# Fitting a nanobody to a Genomoviridae replication-associated protein

This site on the Genomoviridae replication-associated protein posed a mixed chemical problem. A binder had to cover aliphatic and aromatic side chains while accommodating nearby glutamates and backbone groups, which are costly to bury without polar partners.

Target sequence: MSLVLFGPSRTGKTVWARSLGTHLYFCGLYSYKEAVKASEAEYAVFDDIQGGIKFFPSFKNWLGCQAEFQVKGLYRDPELIKWGKPSIWVSNTDPRHDMTPEDVHWMEANCVFVEVLDKLF

Starting nanobody: QVKLEESGGGLVQAGRSLRLSCAASEHISSFFSMGWFRQAPGKERESVAVIYFVIGLQSYADSVKGRFTISRDNAKKTLYLQMNSLKPEDTAVYYCAASSDLTISLSSWGQGTQVTVSS

Computed backbone of the complex, before any changes:
Amino acid sequence: MSLVLFGPSRTGKTVWARSLGTHLYFCGLYSYKEAVKASEAEYAVFDDIQGGIKFFPSFKNWLGCQAEFQVKGLYRDPELIKWGKPSIWVSNTDPRHDMTPEDVHWMEANCVFVEVLDKLF
Amino acid sequence: QVKLEESGGGLVQAGRSLRLSCAASEHISSFFSMGWFRQAPGKERESVAVIYFVIGLQSYADSVKGRFTISRDNAKKTLYLQMNSLKPEDTAVYYCAASSDLTISLSSWGQGTQVTVSS
Repeated sequence: MSLVLFGPSRTGKTVWARSLGTHLYFCGLYSYKEAVKASEAEYAVFDDIQGGIKFFPSFKNWLGCQAEFQVKGLYRDPELIKWGKPSIWVSNTDPRHDMTPEDVHWMEANCVFVEVLDKLF
Repeated sequence: QVKLEESGGGLVQAGRSLRLSCAASEHISSFFSMGWFRQAPGKERESVAVIYFVIGLQSYADSVKGRFTISRDNAKKTLYLQMNSLKPEDTAVYYCAASSDLTISLSSWGQGTQVTVSS
């Protein structure tokens, strides 16, 4: 399963999420260039993605630990990546507030949600 | 409330192996994480290896990567640390810990087991 960390800024969510091992890091924007490094990483971190989860059409592939899926960058051919690894979604607000009821149900079946209210460090 | 009991420590020569065990009083898969920590004399306790059960991730300190392996047996409610290619700097008291959330301060701890590596 994947992990959703949400709550106020300056609680150490990003530092904690990035401390667990070799990972892909998506800061603010989804990056094809980062995504194609999937074989090098044990997990992925999605940090403060602009537009939130509804602006991230591939969220089920990453958060659902999909074994294989296509990634595509602007002016690039699609590439099938092998994944099957967890992701950590980091945000200030709960992403479920921006989703349809069906997608909320999917998220709750595939992710653990943790609200971080106090400093982790 | 969980009781954690470490075993398998001892005195070994450098280059040899040990396997530590941590028996839990509850099903270990119900925790957010479990791990091994160590404290050498005059030093702060440091993380050695952690399993994050919910996300299926295993994290290792750089100093032990490739030499130590964390594993578990859910049926036996036991966490393991396989320590290969031991070095004198691995000498420490090794603690098992279990946590129900992200913070280490809310962890339950075992009493520790001494590992001493002679040159």

All structures and binding effects here were computed rather than measured, so read each as a prediction. Numbering is sequential along each chain, not by an antibody scheme. Each variant was made from the baseline, the best binder so far.

## 1. Tyrosine 52 to valine, leucine 57 to tyrosine

In the binder's CDR2 loop, Tyr52 touched target Trp16 and Leu20, while Leu57 touched target Leu20, Glu42 and Tyr43. Introducing both substitutions sharply lowered predicted affinity. No reliable pose emerged, and neither substitution could be singled out.

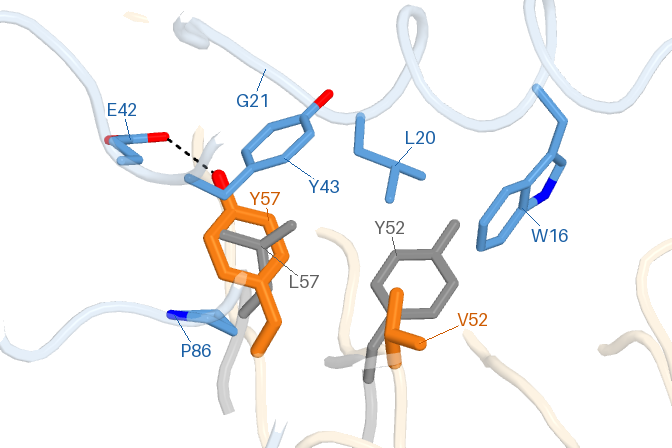
Leu57 to tyrosine and Tyr52 to valine near target Trp16, Leu20 and Tyr43, with old side chains gray, new ones orange and target residues blue. These views use one predicted model apiece and draw its polar contacts as dashes; a bond that most other predictions lack is treated as absent in the text.

## 2. Isoleucine 55 to serine

Ile55, in CDR2, lay against target Ser2 and Leu3. Introduced here, serine gave a severely compromised predicted affinity. The complex could not be modelled confidently, plausibly because a small polar group could not replace isoleucine's hydrophobic packing.

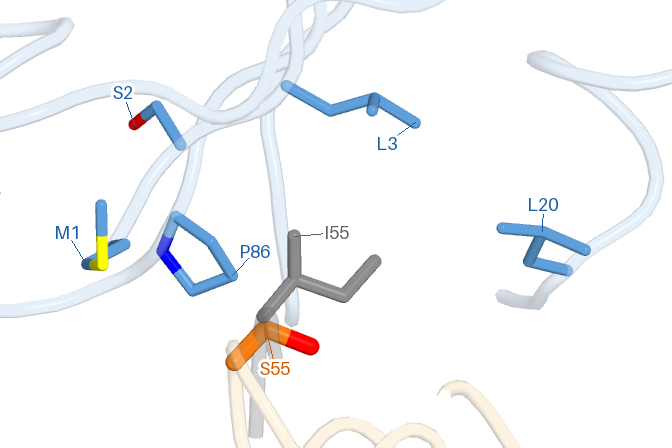
Ile55 to serine, laid onto the earlier pose, near target Ser2 and Leu3.

## 3. Tyrosine 52 to valine, leucine 57 to valine, serine 59 to asparagine

All three CDR2 residues touched target Leu20, with Ser59 hydrogen-bonding to its backbone. As a result of the substitutions, predicted affinity fell. Asn59 bonded to the backbone of target Ser19 instead, Val57 missed target Glu42, and binder Leu102 left target Trp16. These losses may have outweighed new contacts elsewhere.

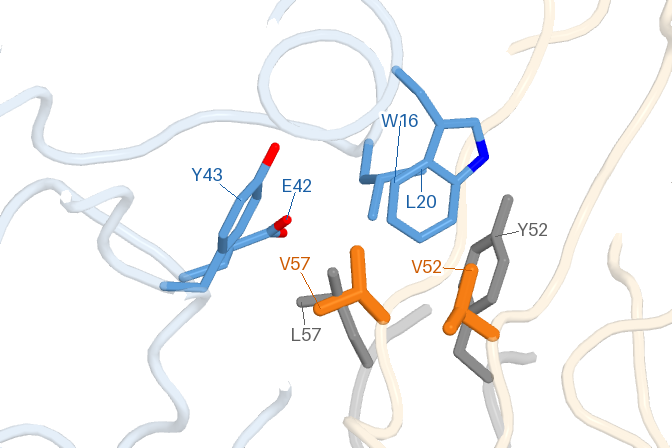
Leu57 and Tyr52 to valine near target Trp16, Leu20 and Tyr43.

## 4. Isoleucine 55 to methionine, leucine 57 to glycine, leucine 102 to arginine

Ile55 and Leu57 held their starting contacts, while Leu102 in CDR3 touched target Leu5, Trp16, Val114 and Leu120. Predicted binding trailed the baseline's by far. No dependable pose formed; placing a charge among nonpolar residues was one possible cause.

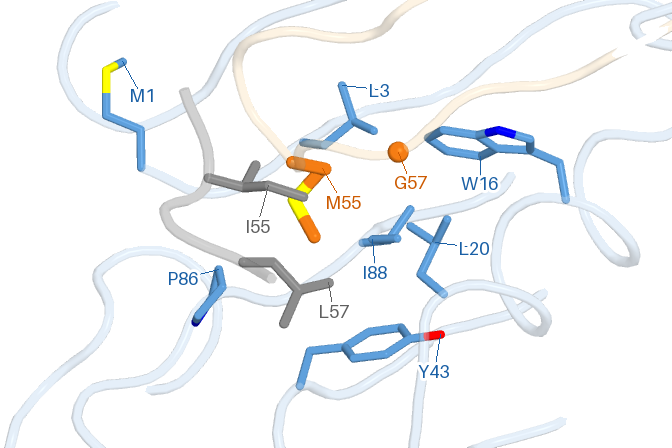
Ile55 to methionine and Leu57 to glycine near target Leu3, Leu20 and Tyr43.

## 5. Tyrosine 52 to valine, serine 59 to alanine

Tyr52 rested on target Trp16 and Leu20, and Ser59 bonded to the latter's backbone. After these substitutions, the binder showed a predicted gain in affinity and became the baseline.

Val52 only grazed target Leu20, and Ala59 packed against it. The pose shifted: binder Leu57 left target Leu20, framework Tyr60 and Lys65 reached target Glu42, and framework Asp62 hydrogen-bonded to target Thr22. The smaller side chains probably allowed this reseating, showing how surrendering one hydrogen bond can accompany a better overall fit.

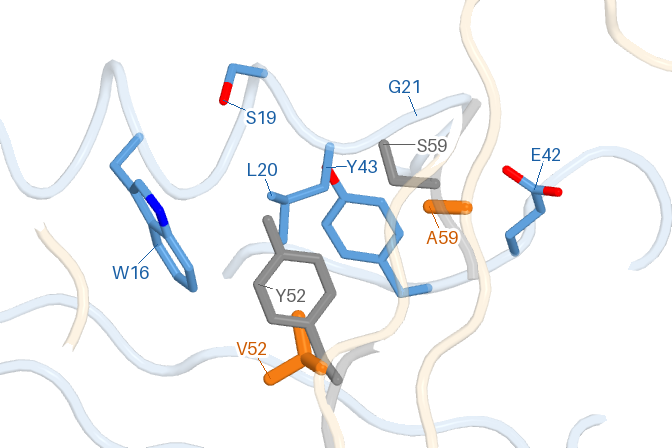
Ser59 to alanine and Tyr52 to valine near target Trp16, Leu20 and Glu42.

## 6. Isoleucine 55 to leucine

Ile55 now touched target Met1, Ser2 and Leu3. With leucine, predicted affinity worsened. Leu55 exchanged target Met1 for Pro86, suggesting that branching mattered even at equal size.

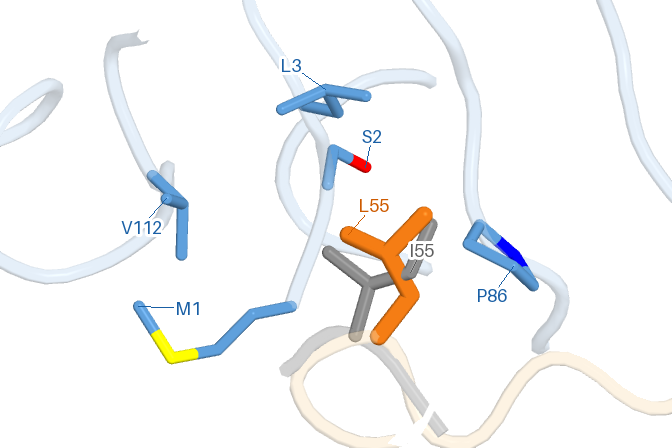
Ile55 to leucine near target Met1, Leu3 and Pro86.

## 7. Alanine 59 to serine, leucine 102 to isoleucine, serine 105 to aspartate

Ala59 touched target Leu20, Leu102 occupied its nonpolar patch, and CDR3's Ser105 had no steady partner. Introducing these substitutions lowered predicted affinity. Ser59 hydrogen-bonded to target Glu42, and Asp105 brushed target Leu120. Ile102 gained a backbone hydrogen bond to target Trp16 but lost target Val114 and Leu120. The polar gains perhaps failed to repay the lost packing.

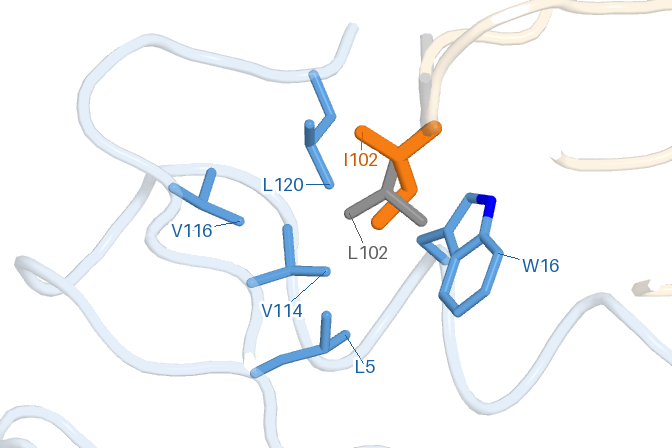
Leu102 to isoleucine near target Leu5, Trp16, Val114 and Leu120.

## 8. Valine 52 to histidine

Val52 scarcely reached target Leu20. Introduced here, histidine gave a much poorer predicted affinity. It packed against that leucine, but the pose moved, separating binder Ile55 from target Met1 and Ser2, and binder Leu57 from target Pro86. The larger ring apparently made its contact at its neighbours' expense.

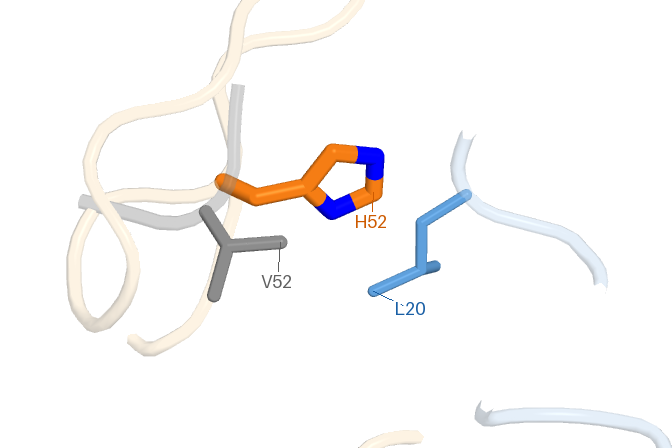
Val52 to histidine beside target Leu20.

## 9. Valine 52 to histidine, isoleucine 104 to tyrosine

Val52 grazed target Leu20, while CDR3's Ile104 lacked a steady contact. As a result of this pair, much predicted affinity was lost. Tyr104 found no stable partner, and the pose again shifted, detaching binder Ile55 from target Met1, Ser2 and Leu3. Histidine alone could have explained this.

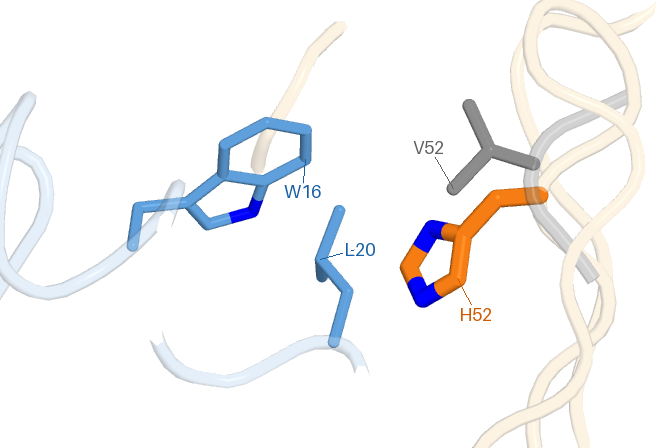
Val52 to histidine near target Trp16 and Leu20.

## 10. Phenylalanine 32 to aspartate, leucine 57 to methionine, alanine 59 to threonine

Phe32, in CDR1, touched target Trp16; Leu57 touched target Tyr43 and Pro86; Ala59 touched target Leu20. Predicted binding fell far behind the baseline's. The pose was uncertain, though exchanging an aromatic ring for a charge beside tryptophan may have contributed.

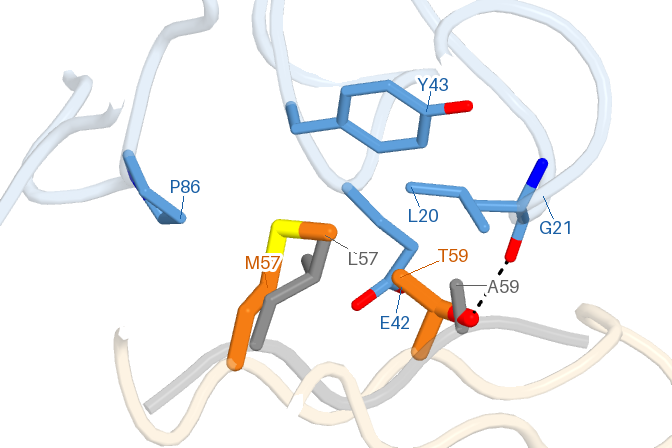
Leu57 to methionine and Ala59 to threonine near target Leu20, Tyr43 and Pro86.

## 11. Serine 33 to arginine, leucine 102 to isoleucine, serine 105 to aspartate

Neither Ser33, in CDR1, nor Ser105 had a steady partner; Leu102 touched target Leu5, Trp16, Val114 and Leu120. After these substitutions, the binder gained predicted affinity, and all three were carried forward.

Ile102 kept leucine's contacts, and Asp105 remained unengaged. Binder Arg33, Val50 and Val52 packed against target Leu20, while binder Thr103's backbone bonded to target Trp16. Variant 7 shared both CDR3 substitutions, so the difference lay in adding Arg33, keeping Ala59, or both.

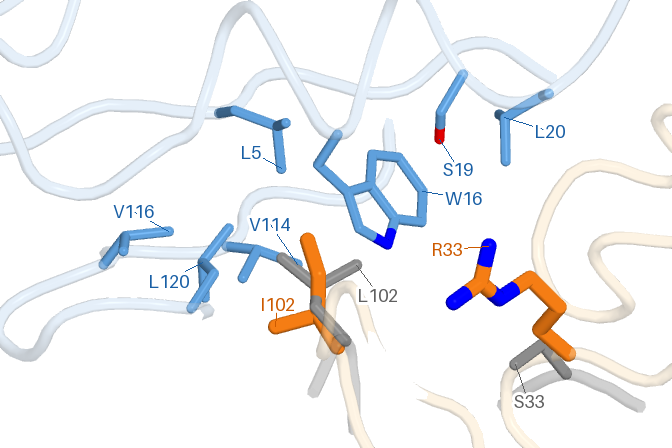
Leu102 to isoleucine and Ser33 to arginine near target Leu5, Trp16 and Leu20.

## 12. Valine 50 to lysine, leucine 57 to arginine, isoleucine 104 to asparagine

CDR2's Val50 touched target Leu20, and Leu57 touched target Leu20, Tyr43 and Pro86. Ile104 now lay against target Val15, Trp16, Leu120 and Phe121. With these substitutions, predicted affinity worsened greatly. In a shifted pose, Arg57 formed a salt bridge with target Glu42, but Lys50 and Asn104 made no lasting contacts. The ion pair apparently could not offset the lost hydrophobic burial.

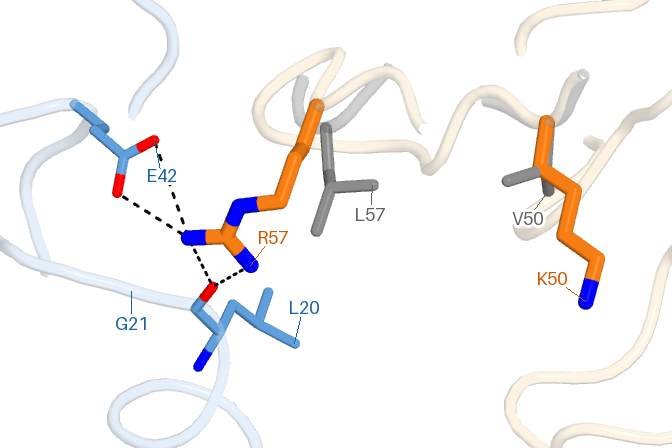
Leu57 to arginine and Val50 to lysine near target Leu20 and Glu42, with the old binder laid onto the new pose.

## 13. Isoleucine 55 to leucine

In this baseline, Ile55 touched target Met1, Ser2, Leu3 and Val112. Introducing leucine sharply lowered predicted affinity. Leu55 reached target Pro86 but lost Met1 and Val112, again suggesting a requirement for shape.

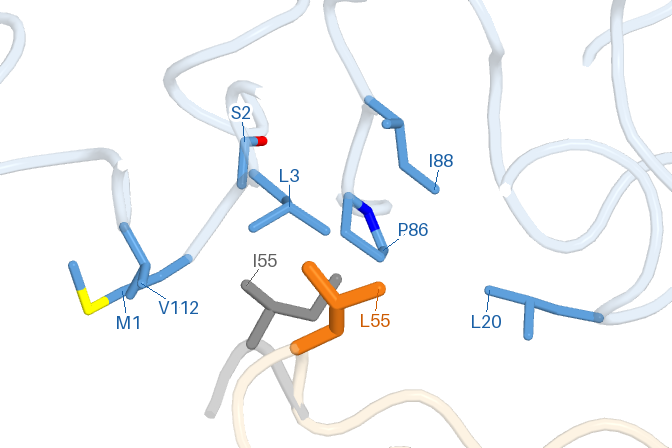
Ile55 to leucine near target Met1, Pro86 and Val112.

## 14. Arginine 33 to serine, leucine 57 to glycine, isoleucine 104 to leucine

Arg33 and Leu57 both touched target Leu20, and Ile104 packed around target Trp16 and Leu120. Introduced together, the substitutions gave a badly compromised predicted affinity. No trustworthy pose remained to explain it, although glycine would have removed Leu57's packing and loosened the loop.

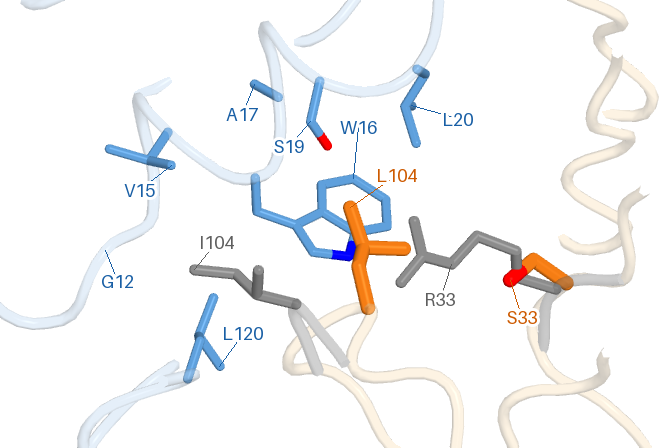
Ile104 to leucine and Arg33 to serine, laid onto the earlier pose, near target Trp16, Leu20 and Leu120.

## 15. Leucine 57 to alanine, isoleucine 104 to valine

Leu57 touched target Leu20, Tyr43 and Pro86; Ile104 touched target Val15, Trp16, Leu120 and Phe121. As a result of shortening both, predicted affinity dropped steeply. The binder could not be placed reliably, perhaps because one or both positions needed more nonpolar bulk.

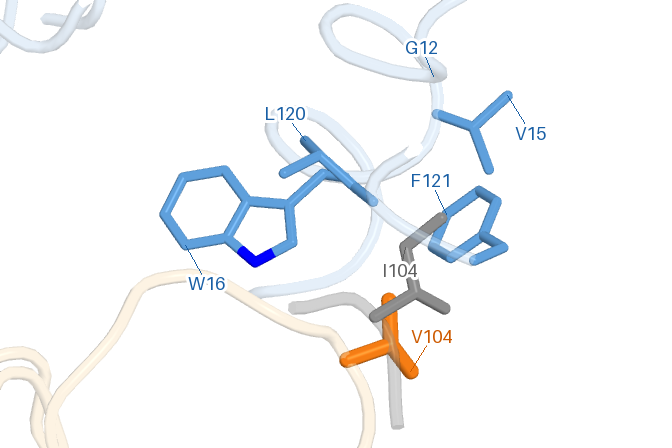
Ile104 to valine near target Val15, Trp16, Leu120 and Phe121.

## 16. Arginine 33 to asparagine

Arg33 rested against target Leu20. Predicted binding by the asparagine variant surpassed the baseline's, and the substitution was kept. Asn33 only brushed target Trp16, but binder Val52 now packed there. Binder Tyr60 and Thr103 gained hydrogen bonds to the backbones of target Thr22 and Leu120, respectively, although binder Ile102 lost target Val114. The shorter side chain probably helped indirectly, letting other residues settle.

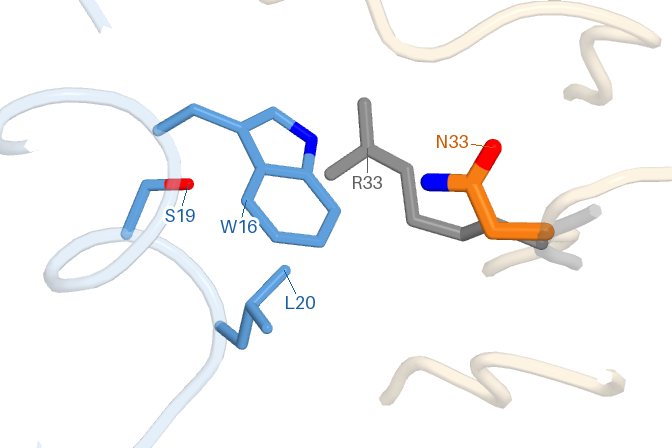
Arg33 to asparagine near target Trp16, Ser19 and Leu20.

## What this target wants

Variant 16 was the best design, with predicted binding far better than at the start. It carried Asn33, Val52, Ala59, Ile102 and Asp105.

Final nanobody: QVKLEESGGGLVQAGRSLRLSCAASEHISSFFNMGWFRQAPGKERESVAVIVFVIGLQAYADSVKGRFTISRDNAKKTLYLQMNSLKPEDTAVYYCAASSDITIDLSSWGQGTQVTVSS

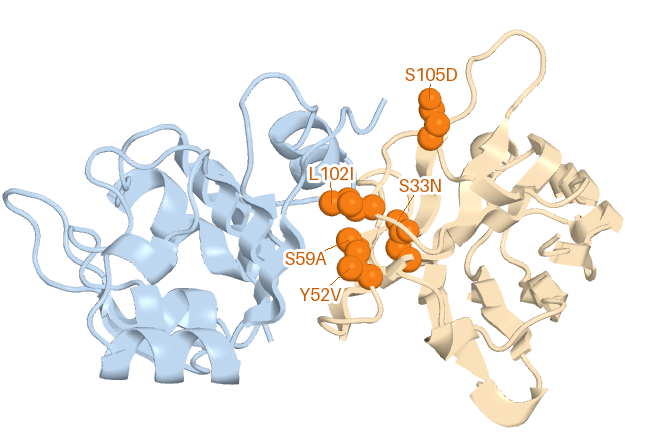
The final complex, with target pale blue, binder pale orange and side chains differing from the start as orange spheres.

The predictions favored a hydrophobic core around target Trp16 and Leu20. Binder Phe32, Val52, Ile102 and Ile104 covered the tryptophan, while binder Val50, Val52 and Ala59 covered the leucine. The clearest shape preference was for isoleucine at binder position 55, against the target's N-terminus and Val112. Binder Leu57 seemed suited to target Tyr43 and Pro86, though it was never changed alone.

They also favored compact side chains at binder positions 52 and 59, and asparagine over arginine at 33. Hydrogen bonds came from framework Tyr60, Asp62 and Lys65, and from CDR3's Thr103 and the Ile104 backbone.

The predictions disfavored histidine at binder position 52, and leucine or serine at 55. Evidence from combined substitutions also argued against shrinking binder positions 57 and 104, or placing charges at 32, 50, 57 or 102, even where a salt bridge was available.